# A helical minibinder against a PPOX class F420-dependent oxidoreductase

This site on the PPOX class F420-dependent oxidoreductase from Actinomycetota mixed aromatic rings with positively charged side chains. A binder had to cover the greasy surfaces while finding partners for any polar groups it took out of water.

Target sequence: MADKKMNVADAQYISFTSFRQDGSAASTPVWVVPFRSGYAFTSDDTSFKVKRIAKNPRARIAPSTFRGVVAEGAEVLEGTAELLRGDDFKAVEKLIKRKYWLGWYLAIVPSQFFARFKMESAPGSVAILVVPDRGE

Starting 66-residue binder: SLLALILILFHLFIFKTIREEEEKFKEKYGGEANEEEIEEFDDHLKDVVQAAFSEFVPIVLFVLSQ

All structures, and all verdicts on whether binding rose, fell or held steady, were computed rather than measured. Binder helix 2 ran from the target's Phe48 past Thr28 to Tyr13 and Trp31, while helix 1 met the target's Phe66 and Arg67. Each mutant was made from, and compared with, the best design so far, called the incumbent. Swaps always name binder residues.

## The Phe48 edge and the aromatic patch

Glu36Ile, in helix 2, was predicted to leave binding about the same and was not kept. Glutamate had rested against the target's Phe48, whereas isoleucine only grazed it, suggesting that this contact mattered little.

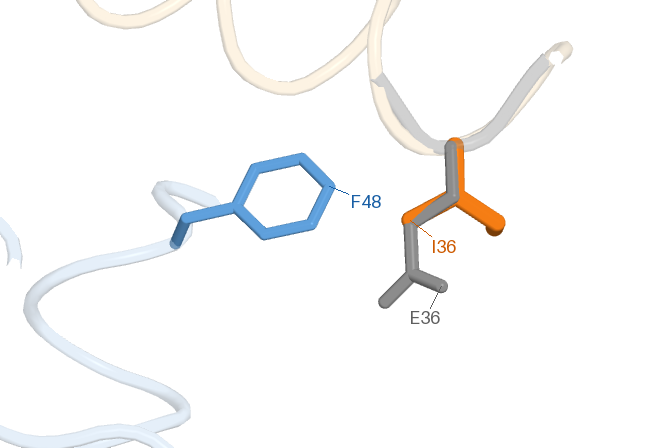
Glu36Ile beside target Phe48, with the old binder laid onto the new pose, the old side chain gray, the new one orange and the target's residues blue. Here and below, any dashes link polar atoms that lie close in one sampled model; the text goes by what most predictions agree on, which may be fewer bonds.

Glu20Leu + Ala51Met was predicted to bind more tightly and became the incumbent. In helix 1, Leu20 still lay against the target's Arg67 but gave up the salt bridge. In helix 2, Met51 lost alanine's backbone hydrogen bond to target Tyr13, but extended its packing beyond Tyr13 and Phe66 to Pro29, Val30 and Trp31. The flexible, nonpolar chain plausibly filled spare room, although neither swap was tested alone.

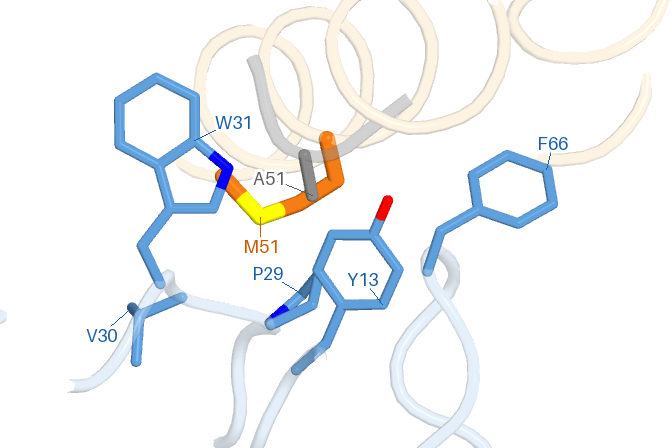
Ala51Met among target Tyr13, Pro29, Val30, Trp31 and Phe66.

## The arginines and the Trp31 surface

Glu40Asn + Val57Ile, both in helix 2, was expected to hurt greatly. Asn40 offered a hydrogen bond to target Arg52 in place of salt bridges with Arg20 and Arg52, and Ile57 lost valine's contact with target Trp104. Either loss could have been responsible.

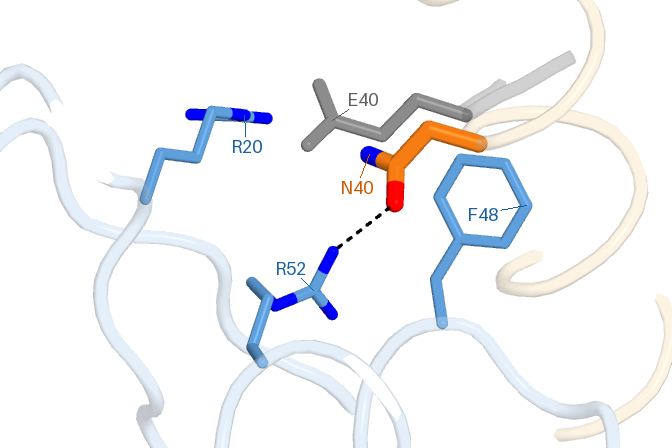
Glu40Asn with target Arg20, Phe48 and Arg52.

The Glu40Gln + Glu55Lys mutant was predicted to bind far more weakly. It could not be placed reliably, so its contacts were unknown. The swaps removed the charge facing the target's Arg20 and Arg52 and reversed that of a helix 2 residue that had hydrogen-bonded to target Tyr13.

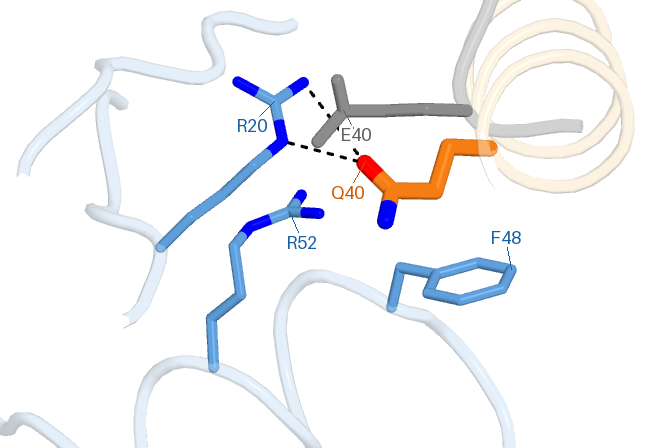
Glu40Gln with target Arg20, Phe48 and Arg52.

Much weaker binding was predicted for Glu21His + Val48Leu. In the incumbent, Glu21 on helix 1 paired with target Arg67, and Val48 on helix 2 fitted against target Pro29 and Arg67. Lost charge or added bulk may have been the cause, but no dependable pose emerged to distinguish them.

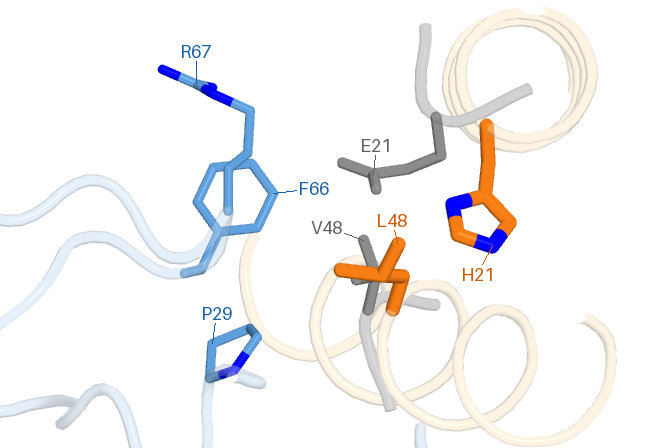
Glu21His + Val48Leu near target Pro29, Phe66 and Arg67.

Glu21Pro + Phe53Leu was expected to hurt severely. The binder shifted, losing the Glu21 salt bridge to target Arg67 and the helix 2 contact between Phe53 and target Trp104. Neither replacement found a lasting partner, and proline may also have distorted helix 1.

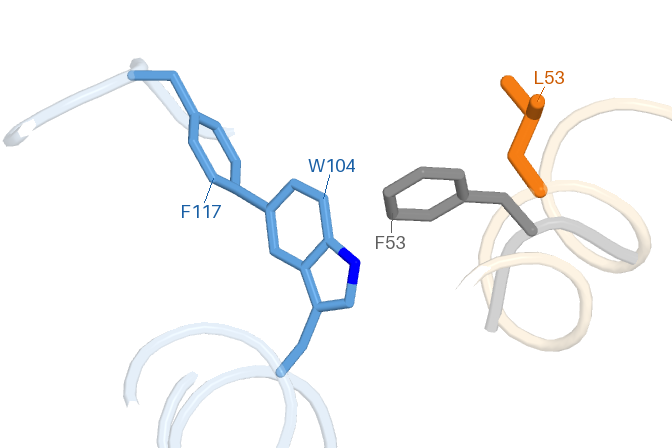
Phe53Leu with target Trp104 and Phe117.

With Ser54Asp, in helix 2, the design was predicted to bind far more weakly. Serine had nestled against the target's Trp31 and hydrogen-bonded to it. The mutant's placement was uncertain, but a carboxylate is costly to strip of water and probably suited these aromatic surroundings poorly.

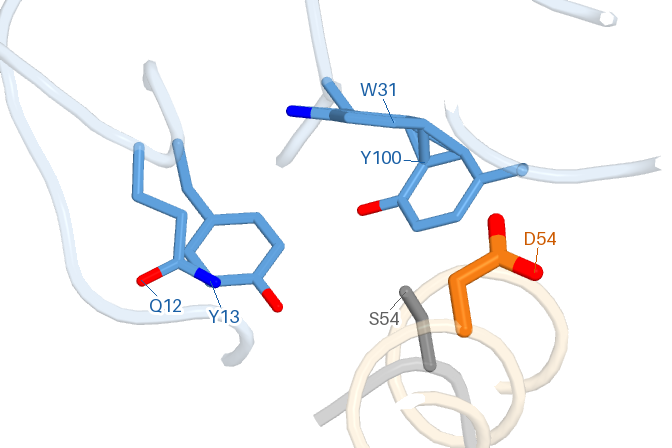
Ser54Asp near target Gln12, Tyr13, Trp31 and Tyr100.

## Around Arg20, Phe48 and Phe66

Lys28Ala made no clear difference to predicted binding, and the incumbent stood. It removed a helix 1 positive charge from near the target's Arg20 without adding a contact, so any repulsion there was probably mild.

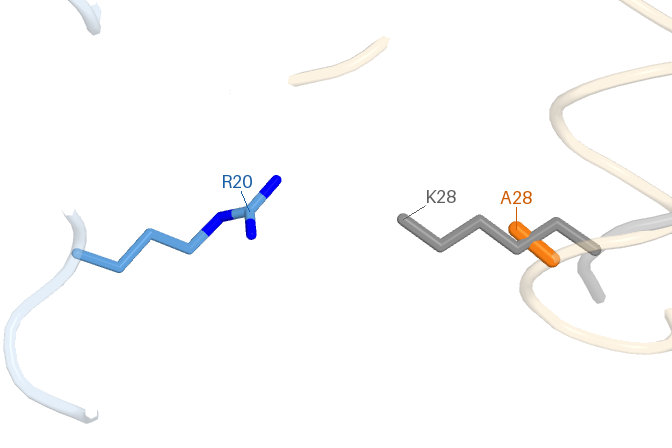
Lys28Ala near target Arg20.

Phe13Tyr + Asp43Tyr was expected to hurt badly. Phe13, on helix 1, had leaned on target Phe66, while Asp43, on helix 2, had touched target Ser47 and hydrogen-bonded to the backbone of Phe48. A large ring may not have fitted the aspartate's place, but the swaps were not separated and the mutant had no trustworthy pose.

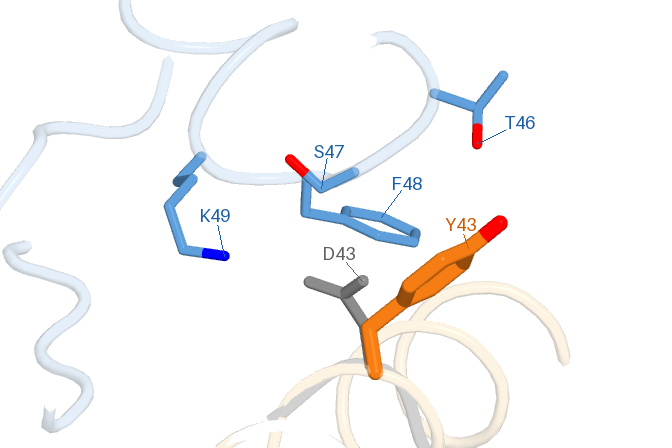
Asp43Tyr, laid onto the earlier design's pose, with target Thr46, Ser47, Phe48 and Lys49.

Ile59Arg was expected to help, and it joined Glu20Leu + Ala51Met in the incumbent. This helix 2 isoleucine had made no consistent target contact, and arginine only brushed the target's Phe66. The contacts did not explain the gain, though a charged residue may have better suited a position outside the main interface.

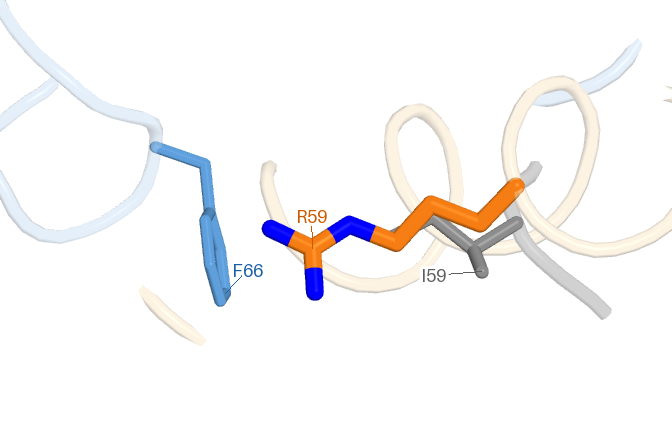
Ile59Arg near target Phe66.

## Helix 2, from the arginine pair to Trp31

The Glu40Asp mutant was predicted to bind more weakly. Aspartate retained the salt bridges to target Arg20 and Arg52 and the packing against Phe48. With the partners unchanged, the shorter chain perhaps reached them with poorer geometry.

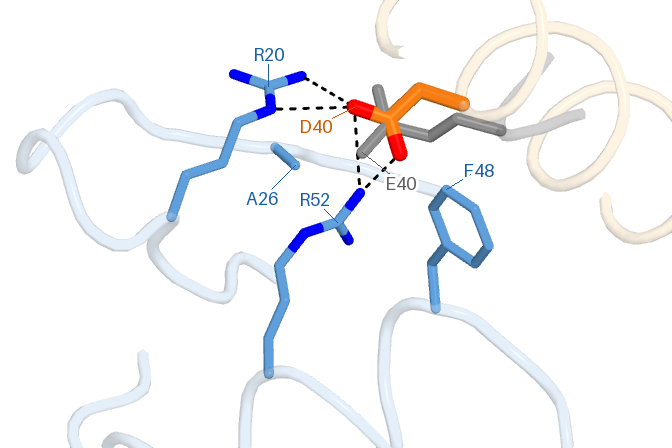
Glu40Asp with target Arg20, Ala26, Phe48 and Arg52.

Ser54Asp, now made in the incumbent carrying Arg59, was expected to hurt greatly. Serine's hydrogen bonds to target Tyr13 and Trp31 gave way to a contact with Tyr100. The binder moved, breaking the links from its Glu21 to target Arg67 and from its His44 hydrogen bond to target Thr28.

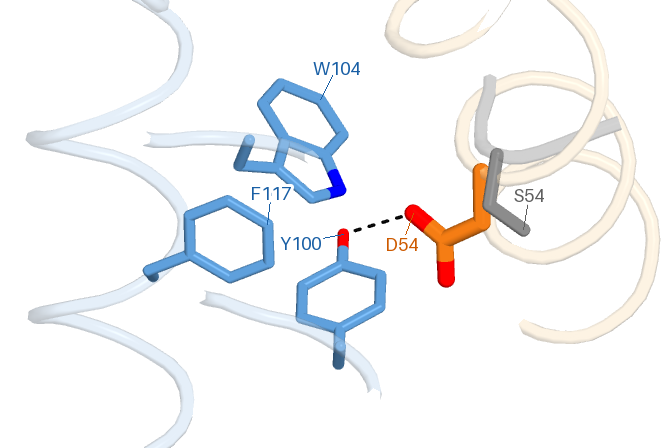
Ser54Asp with target Tyr100, Trp104 and Phe117, the old binder laid onto the new pose.

Predicted binding stayed about level with Glu36Tyr, which was not adopted. The ring settled against target Phe48, which glutamate only skimmed in this incumbent. The extra aromatic contact apparently added little at this edge.

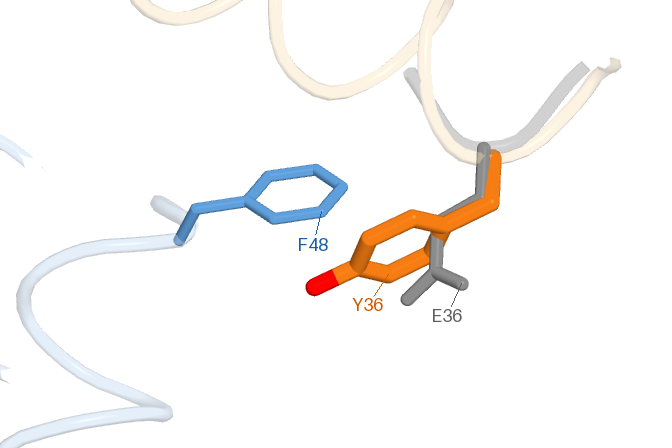
Glu36Tyr beside target Phe48.

Ser54Asp + Val57Ala was predicted to bind much more weakly. In a shifted pose, Asp54 hydrogen-bonded to target Tyr100 instead of Tyr13 and Trp31, and residue 57 moved from target Leu102 to Trp104. The binder's His44 and Asp47 also lost their hydrogen bonds to target Thr28. Since Ser54Asp alone fared so poorly, alanine's share was unclear.

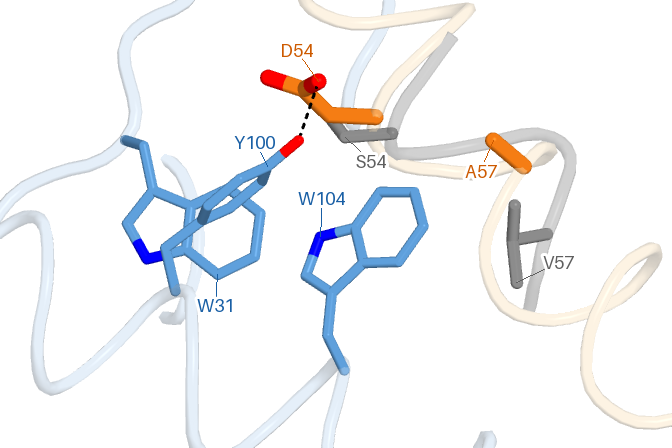
Ser54Asp + Val57Ala with target Trp31, Tyr100 and Trp104, the old binder laid onto the new pose.

Met51Trp was expected to hurt severely. Methionine had fitted among the target's Tyr13, Pro29, Val30, Trp31 and Phe66, whereas the mutant found no convincing placement. A broad, rigid indole was probably too large for that space.

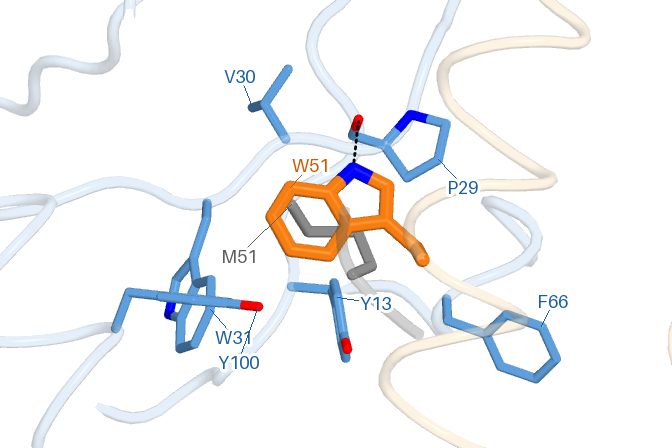
Met51Trp among target Tyr13, Pro29, Val30, Trp31, Phe66 and Tyr100.

For Glu40Trp, the prediction was far weaker binding. The binder repositioned, with tryptophan lying on target Ala26 and hydrogen-bonding to the backbone of Ser27. These contacts apparently could not replace glutamate's salt bridges to target Arg20 and Arg52 and its fit against Phe48.

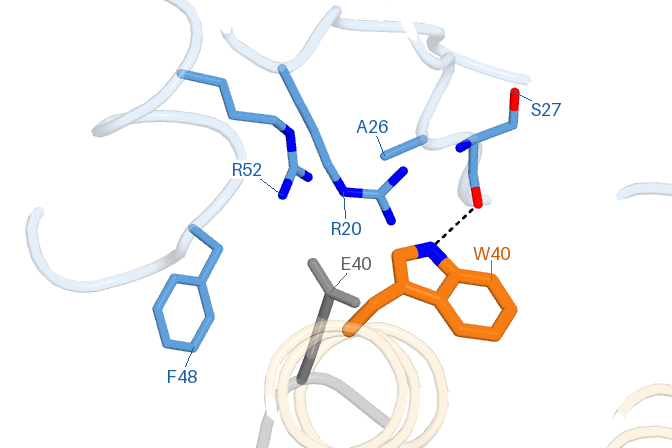
Glu40Trp with target Arg20, Ala26, Ser27, Phe48 and Arg52.

Asp43Asn was expected to hurt. Asparagine preserved the packing against target Ser47 and Phe48 and the hydrogen bond to the Phe48 backbone. The similar shapes pointed to charge as the cause: a carboxylate may better suit the start of this target helix, close to its Lys49.

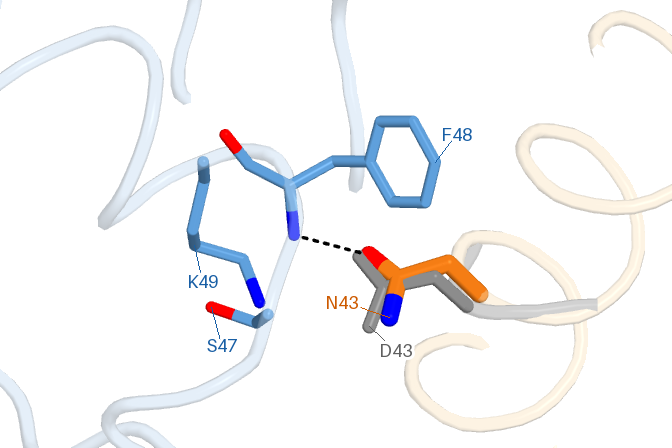
Asp43Asn with target Ser47, Phe48 and Lys49.

The Ser54Asp + Val63Ala mutant was predicted to bind far more weakly. Asp54 gained a salt bridge to target Lys118 but lacked serine's hydrogen bonds to Tyr13 and Trp31. Position 63, late in helix 2, had no persistent target contact before or after, leaving aspartate the likelier cause.

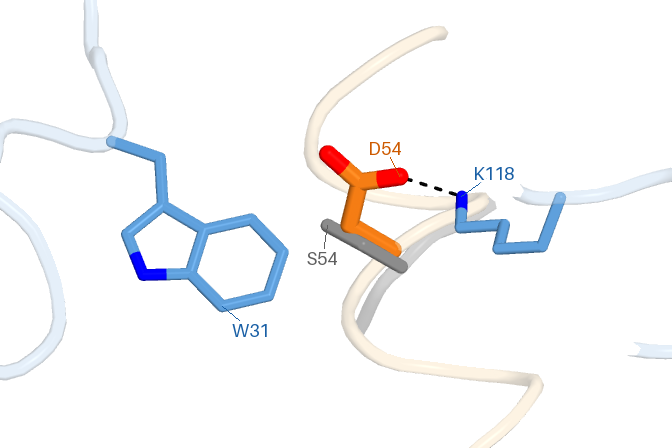
Ser54Asp with target Trp31 and Lys118, the old binder laid onto the new pose.

Thr17Val + Ser54Asp was expected to hurt greatly. On helix 1, valine touched target Phe66 as threonine had. Asp54 kept a hydrogen bond to target Trp31 but not to Tyr13, and the binder's Val57 left target Leu102. Keeping the Trp31 bond thus seemed insufficient to offset aspartate's charge and size.

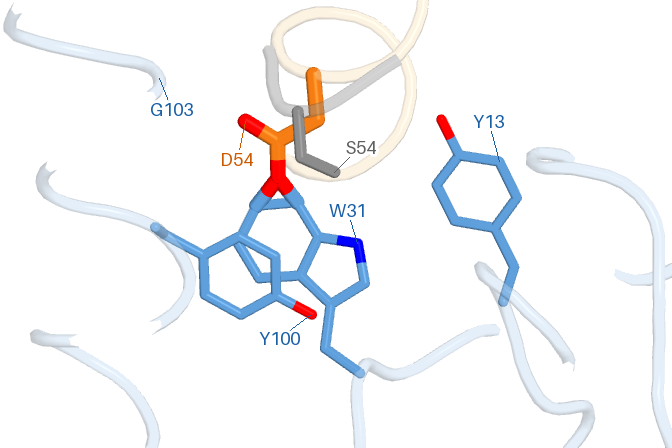
Ser54Asp with target Tyr13, Trp31, Tyr100 and Gly103.

## The interface as a whole

The best design carried Glu20Leu + Ala51Met + Ile59Arg and was predicted to bind far more tightly than the starting binder.

Final sequence: SLLALILILFHLFIFKTIRLEEEKFKEKYGGEANEEEIEEFDDHLKDVVQMAFSEFVPRVLFVLSQ

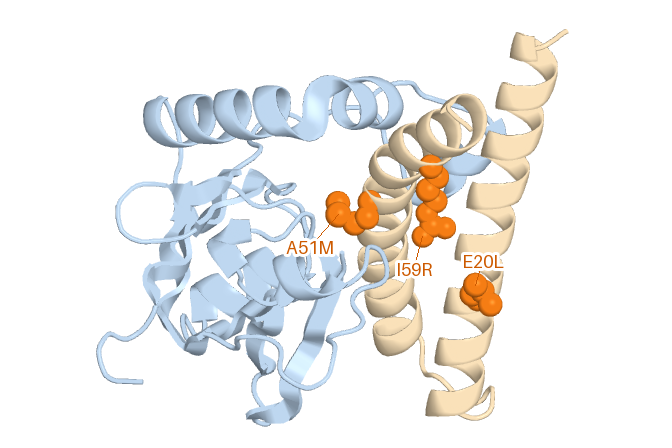
The final complex, with the target pale blue, the binder pale orange and the side chains of Glu20Leu + Ala51Met + Ile59Arg as orange spheres.

The predictions favored an acidic stretch on helix 2: a full-length glutamate at position 40 for target Arg20 and Arg52, and aspartate at 43 for the target's Phe48 backbone. At the aromatic patch, they favored flexible, nonpolar methionine at 51, introduced together with leucine at 20, and small, neutral serine at 54 for target Tyr13 and Trp31. Arginine was preferred to isoleucine at 59, for unclear reasons.

The binder's His44 and Asp47 held target Thr28 but were never varied. Its Glu21, Val48, Phe53, Glu55 and Val57 also lined the interface, though none was tested alone, while positions 28 and 36 tolerated the swaps tried. The predictions argued against aspartate at 54, tryptophan at 51, a shorter or uncharged residue at 40, and loss of the charge at 43.